# Nanobody variants against a Sphingobacterium phage-associated protein

Target, a phage-associated protein from Sphingobacterium: MKFDIFEYFIFKSLIHLQTNGKDNDLSILKCVKLCFFFSTVEDEEGDSLLETFNDIYAMPLGHVEASIYSAMKNDNYRFFSFDRVKTSLKVDRLSFDNFDQEIKIIVDRKFQILLTKNPNLLFMSAYDLVELSHQWFSWRYFYSEAKKNSLLKMKIPTEVVKTENKIYLF

Starting nanobody, numbered sequentially rather than by an antibody scheme: QVQLQESGGGLVQAGGSLRLSCAASGYTDSLYEMGWYRQAPGKEREFVAAIFRNGGTDYADSVKGRFTISRDNAKNTVYLQMNSLKPEDTAVYYCAAVLFYEIDPFYWGQGTQVTVSS

Structure prediction before any mutation:
Amino acid sequence: MKFDIFEYFIFKSLIHLQTNGKDNDLSILKCVKLCFFFSTVEDEEGDSLLETFNDIYAMPLGHVEASIYSAMKNDNYRFFSFDRVKTSLKVDRLSFDNFDQEIKIIVDRKFQILLTKNPNLLFMSAYDLVELSHQWFSWRYFYSEAKKNSLLKMKIPTEVVKTENKIYLF
Amino acid sequence: QVQLQESGGGLVQAGGSLRLSCAASGYTDSLYEMGWYRQAPGKEREFVAAIFRNGGTDYADSVKGRFTISRDNAKNTVYLQMNSLKPEDTAVYYCAAVLFYEIDPFYWGQGTQVTVSS
């Protein structure tokens, strides 16, 4: 479920860039940053995707969902491959016809909420997305704790991300 | 693709000073964070200091007030000014860099020995 939700979110993101005349700049880093912000948006009931995207670490370049990132490194997605420049299609034709309709509904709704929070989020550079992520208490606190313990990263408790003040704009 | 070259290590008496330098070469336009770690014999590597692209700094508690990290962006060089040195500061000091386009790799220098005698 997590990986299908992410891959469909990437599809929605590519279409959004294309329909707005933007180049495909969905690098690994940008995808991981967007995944974080996407996972945190709350619907009208207050529900986010953080129970699904619950493997989040504070790393030097911001929040990283480790299983999502690991699957990118291992080329374990169905439709897309990722490199430091962009997202590429690795199948001859892209089709979500056999995709679970519940996933499409969830992603479509959360994607629209994300765009409501910041209509320009997908157009921001990866650098700006990193700097935005660094304003979150969850990153500031847990990355500082990692350094105090001479670690390169630290897992962030899901409840911290769920309850902190959420920042989608500078 | 980034190479880090440390210099400035050596032998110094307690209470003395040293200045370490770390020059970055290669693919340096992507440098986001540079810093220093150290490892004493038989101990795990520990964080010393870092400087971010925006000029922000961070220090380990054990060195705060004695060590100062700084950066020359034109030269892609980071400095560690080490004052009031103690025998406990004896270690191999490693320069480290985080590149913007990669999420988890730290790049490391070969290290420079700092020895503080009493």

All structures and binding outcomes described here were computed, and none was measured.

1. Predicted affinity (phenylalanine 52 to aspartate, aspartate 104 to arginine): a large decline from the starting design, which remained the current lead. Binder Asp104 in CDR3 had formed a salt bridge with target Lys73 and a hydrogen bond to Tyr69, while Phe52 in CDR2 had grazed target Tyr143 and Lys147. The variant could not be placed reliably. Arginine may have repelled Lys73, but neither swap was tested alone.

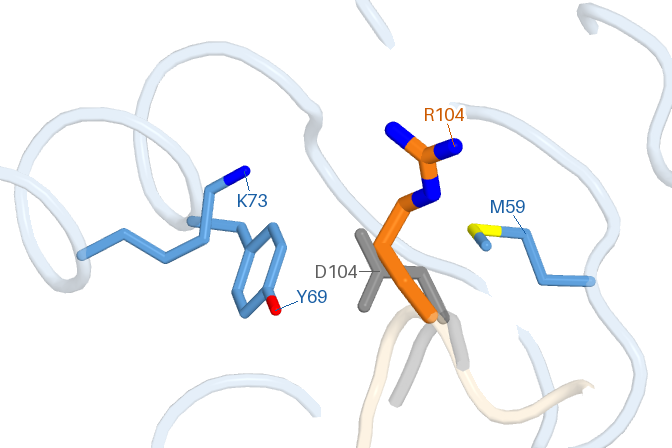
Aspartate 104 to arginine, with the old side chain gray, the new one orange, and target Met59, Tyr69 and Lys73 blue. Only one of the repeated predictions is pictured each time, with dashes for its possible hydrogen bonds; the text goes by what most predictions agree on, which may be fewer bonds.

2. The phenylalanine 106 to arginine variant, built from the current lead, was predicted to be a much weaker binder. The CDR3 ring had rested against target Pro60 and Leu152. Losing that nonpolar contact may have gone uncompensated in this sequence, though no dependable complex emerged to show it.

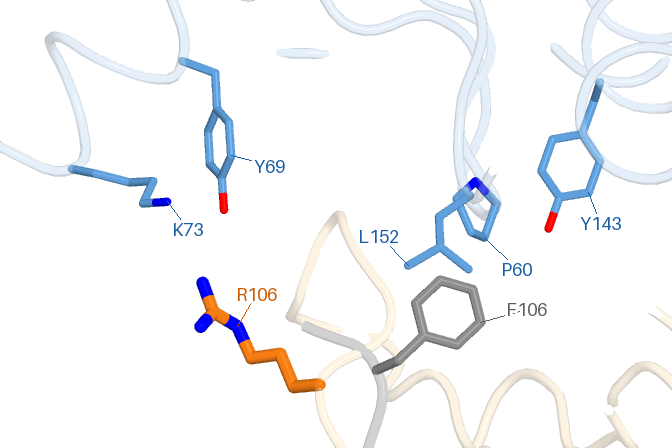
Phenylalanine 106 to arginine, near target Pro60, Tyr143 and Leu152.

3. Computed for tyrosine 27 to glutamine with arginine 53 to phenylalanine: weaker binding to the target. Tyr27 in CDR1 had made no lasting contact, whereas Arg53 in CDR2 had lain against target Tyr127. The variant's binding geometry was uncertain, and the loss could not be assigned to either swap.

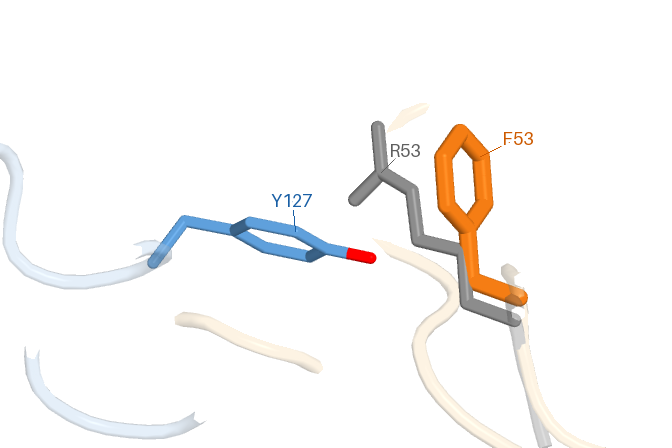
Arginine 53 to phenylalanine, beside target Tyr127.

4. Predicted affinity (tyrosine 32 to tryptophan): an improvement over the current lead. Tyr32 in CDR1 had sat among target Leu61, Tyr127, Val130, Glu131 and His134, hydrogen bonding to the last two. Tryptophan kept those neighbors and bonded instead to the backbone of target Pro60, suggesting that its larger ring and NH donor suited this partly nonpolar site. Binder Phe47 gained contact with target Ser150 and binder Asp58 with Lys147, while binder Val98 lost Leu61. The swap was carried forward.

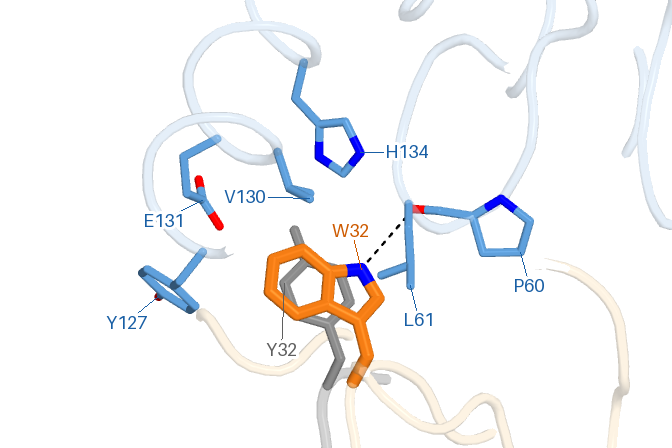
Tyrosine 32 to tryptophan, among target Pro60, Leu61, Tyr127, Val130, Glu131 and His134.

5. The variant combining aspartate 104 to asparagine and phenylalanine 106 to valine was modelled as a much weaker binder than the current lead. It found no trustworthy position on the target. Asparagine lacks the charge that had paired with target Lys73, and valine may be too short to span target Pro60 and Leu152. Either could have mattered.

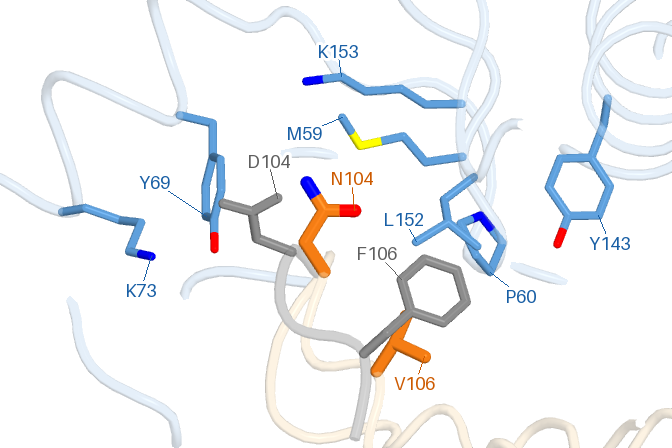
Aspartate 104 to asparagine and phenylalanine 106 to valine, near target Pro60, Tyr69, Lys73 and Leu152.

6. Computed for glutamate 102 to aspartate with phenylalanine 106 to glutamine: much weaker binding. Glu102 in CDR3 had formed a salt bridge with target Arg84, which a shorter acid might struggle to reach. Glutamine also removed the ring lying against target Pro60 and Leu152. Without a reliable structure, both explanations remained tentative.

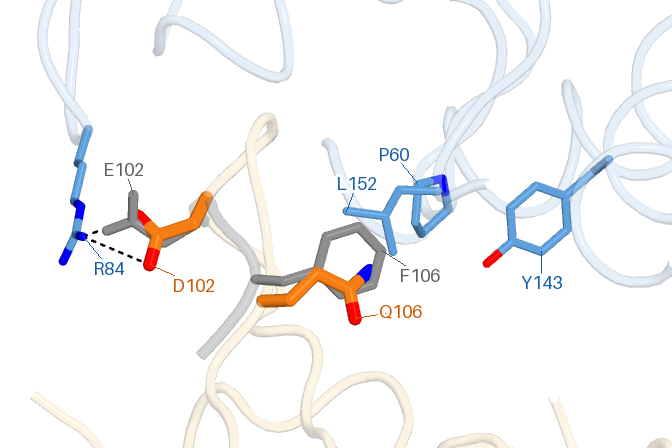
Glutamate 102 to aspartate and phenylalanine 106 to glutamine, with target Pro60, Arg84, Tyr143 and Leu152.

7. Predicted affinity (phenylalanine 106 to arginine, now alongside binder Trp32): a large decline from the current lead. The ring contacting target Pro60 and Leu152 was again removed, and again no convincing complex formed. Trp32 was evidently not enough to accommodate this swap.

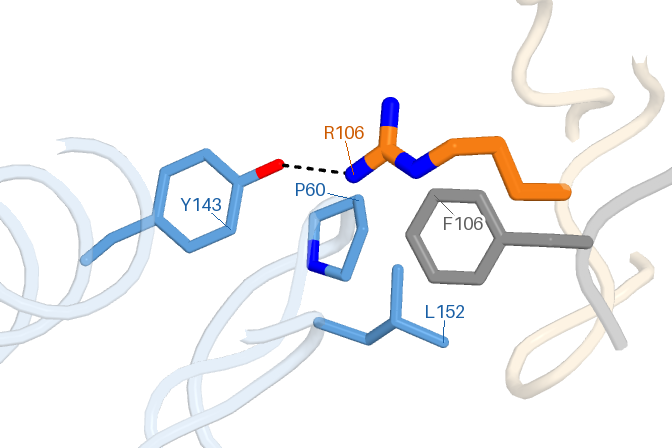
Phenylalanine 106 to arginine, with target Pro60, Tyr143 and Leu152.

8. The arginine 53 to isoleucine variant was built from the current lead and was predicted to be the weaker binder. Binder Arg53 had only brushed target Tyr127, and isoleucine held no consistent contact. Binder Trp32 lost its hydrogen bond to target Pro60 and its contact with Glu131, so the cost may have been indirect.

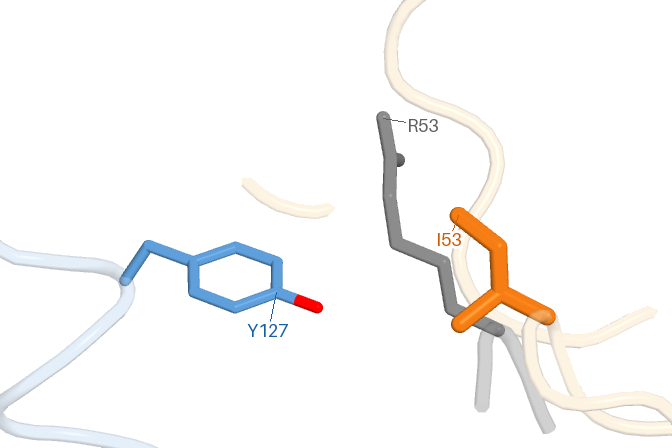
Arginine 53 to isoleucine, beside target Tyr127.

9. Computed for alanine 50 to aspartate: weaker binding to the target. Ala50 in CDR2 had scarcely reached target Lys147. The new aspartate formed a salt bridge with that lysine, as did binder Asp58, but binder Glu33 lost its own. Binder Phe47 and Phe52 also lost their packing against target Ser150 and Tyr143, respectively. The added acid seemed to compete for an already paired charge.

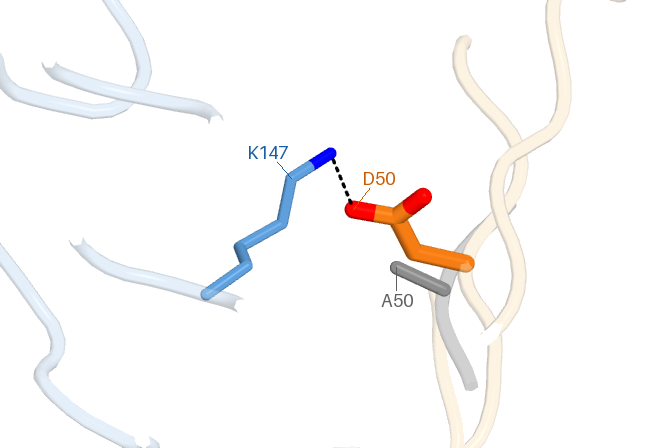
Alanine 50 to aspartate, beside target Lys147.

10. Predicted affinity (phenylalanine 106 to tyrosine): a decline from the current lead. The ring stayed against target Pro60 and Leu152, and the residue added a hydrogen bond to target Tyr143. At target Lys147, binder Tyr37 gained a hydrogen bond while binder Asp58 lost its packing. These contacts did not clearly explain the decline.

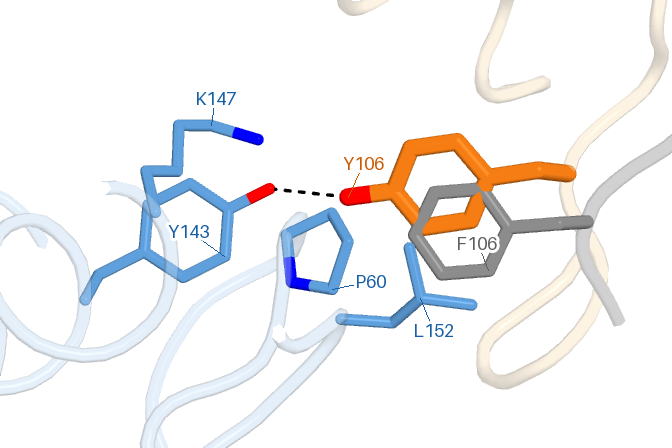
Phenylalanine 106 to tyrosine, with target Pro60, Tyr143, Lys147 and Leu152.

11. The proline 105 to threonine variant, built from the current lead, was predicted to be a much stronger binder. Neither residue at this CDR3 position kept a contact with the target. Elsewhere, binder Trp32 gained packing against target Pro60, binder Phe52 reached His134, and binder Asn54 hydrogen bonded to Glu131, although binder Phe47 lost its packing with Ser150. Removing proline's backbone constraint may have let the loops settle more favorably. Thr105 joined Trp32 in the current lead.

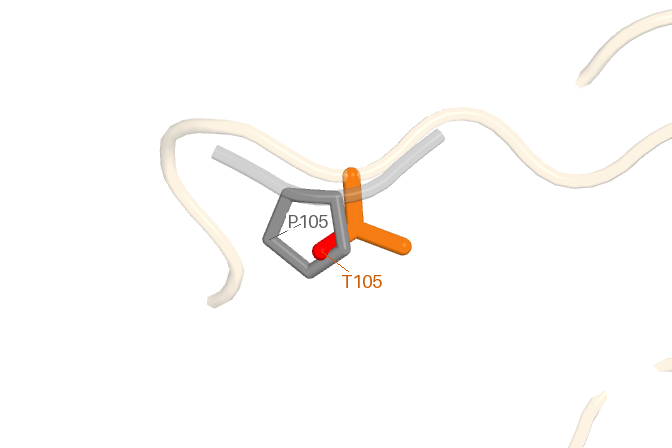
Proline 105 to threonine, with no target residue near enough to draw.

12. Computed for phenylalanine 52 to tryptophan with phenylalanine 106 to leucine: much weaker binding. Binder Trp52 kept target Trp139 and Tyr143 but traded His134 for Lys147, and binder Leu106 kept target Leu152 but lost Pro60. Binder Trp32, Glu33 and Tyr37 also lost packing. Enlarging one side chain while shrinking another may have upset the fit, but their effects were not separated.

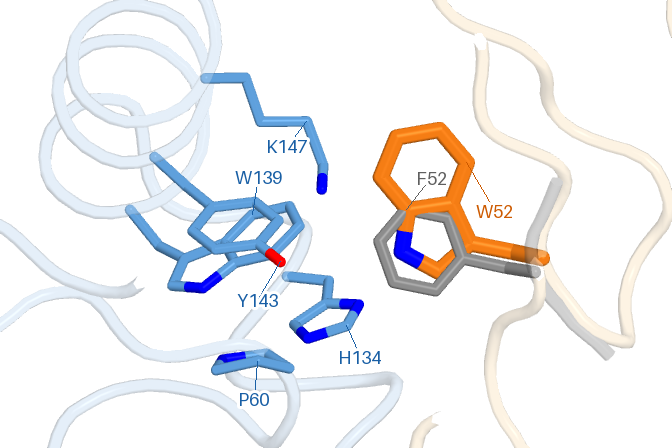
Phenylalanine 52 to tryptophan, near target His134, Trp139, Tyr143 and Lys147.

13. Predicted affinity (isoleucine 103 to asparagine): a large decline from the current lead. Ile103 in CDR3 had nestled among target Leu29, Val32, Met59, Val64 and Tyr69. Asparagine reached only target Met59 and Leu61, hydrogen bonding to the latter's backbone, and binder Asp104 lost its hydrogen bond to Tyr69. A polar amide was probably a poor match for this hydrophobic pocket.

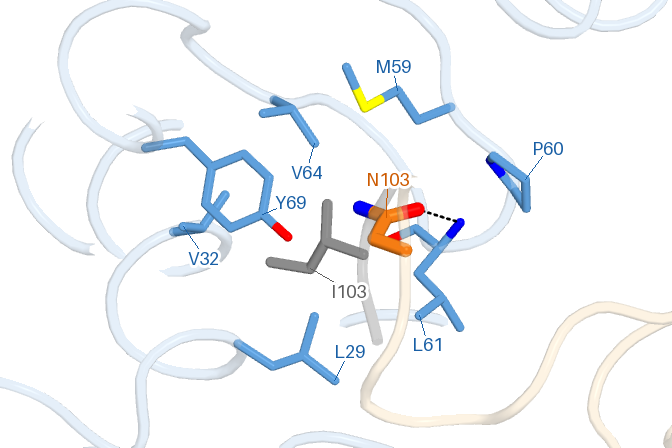
Isoleucine 103 to asparagine, among target Leu29, Val32, Met59, Leu61, Val64 and Tyr69.

14. The variant combining leucine 99 to isoleucine and phenylalanine 106 to arginine was modelled as a stronger binder than the current lead. CDR3 position 99 only skimmed target Leu61, before and after. Binder Arg106 gave up target Pro60, kept Leu152, and hydrogen bonded to Tyr143 and the Leu151 backbone. Binder Asp29 gained a salt bridge with target Arg84, binder Trp32 lost its packing against Pro60, and framework contacts rearranged around target Ser150. Since arginine had fared badly before, Thr105, Ile99 or both may have helped its long side chain reach these polar partners. Both swaps were kept.

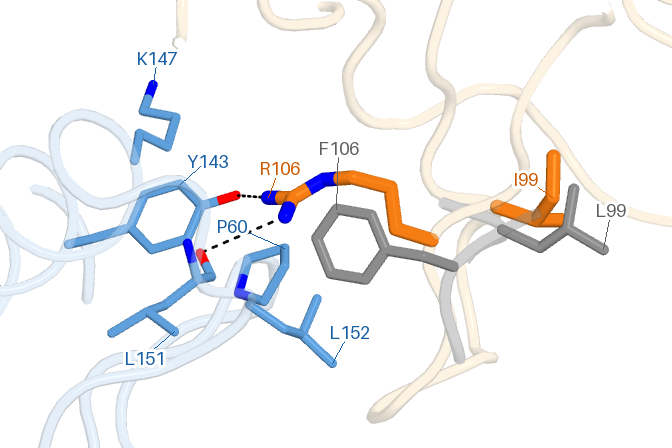
Leucine 99 to isoleucine and phenylalanine 106 to arginine, with target Pro60, Tyr143, Leu151 and Leu152.

15. Computed for glutamate 33 to tryptophan with arginine 53 to leucine: much weaker binding. In CDR1, Trp33 retained a hydrogen bond to target Tyr143 and reached Pro60, but gave up the salt bridge with Lys147. Binder Leu53 lay against target Tyr127, as arginine had. Binder Trp32 and Asp58 lost their hydrogen bonds to target Pro60 and Ser144, respectively. The lost polar contacts plausibly outweighed the new packing, though neither swap was isolated.

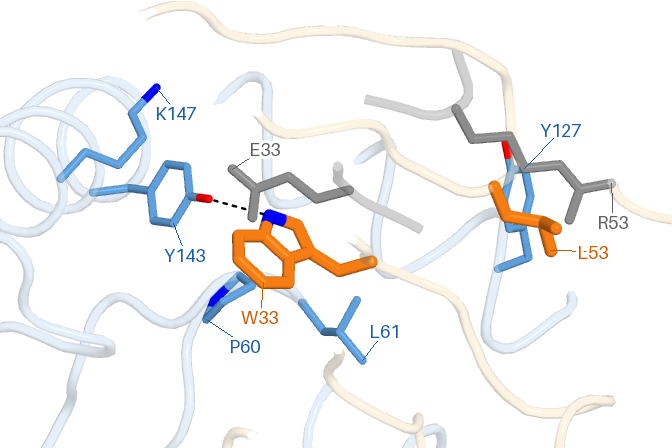
Glutamate 33 to tryptophan and arginine 53 to leucine, with target Pro60, Tyr127, Tyr143 and Lys147.

The best design was variant 14, carrying tyrosine 32 to tryptophan, leucine 99 to isoleucine, proline 105 to threonine and phenylalanine 106 to arginine. It was predicted to bind far better than the start, with a confidently modelled interface.

Final sequence: QVQLQESGGGLVQAGGSLRLSCAASGYTDSLWEMGWYRQAPGKEREFVAAIFRNGGTDYADSVKGRFTISRDNAKNTVYLQMNSLKPEDTAVYYCAAVIFYEIDTRYWGQGTQVTVSS

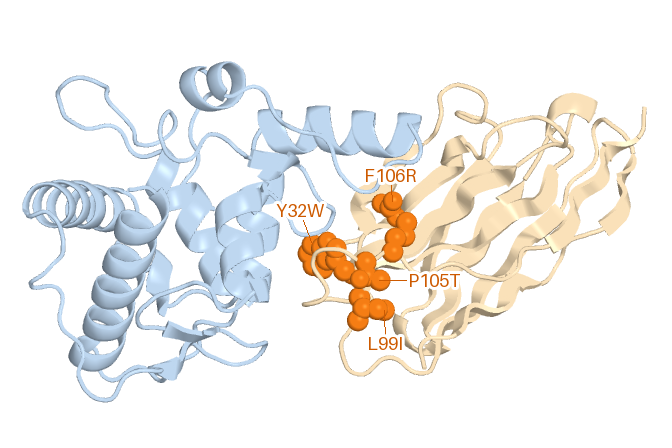
The final complex, with the target pale blue, the binder pale orange and the side chains that differ from the start as orange spheres.

Against this target, the predictions favored a nonpolar core of binder residues: Trp32 against target Leu61, Tyr127 and Val130, the unvaried Phe100 on the same surface, and Ile103 against target Leu29, Met59 and Tyr69. Around it, the best design kept Phe52 against target His134, Trp139 and Tyr143, and paired acids with target lysines: Glu33 and Asp58 with Lys147, and Asp104 with Lys73. Evidence for binder positions 33, 52 and 104 came only from combined swaps.

In CDR3, the predictions preferred threonine to proline at 105, and favored arginine at 106 only alongside Thr105 and Ile99; otherwise designs with phenylalanine did better. They disfavored a polar amide at binder position 103, an extra acid at 50 and hydrophobic replacements for Arg53. An added hydrogen bond or salt bridge was not by itself enough to improve predicted binding.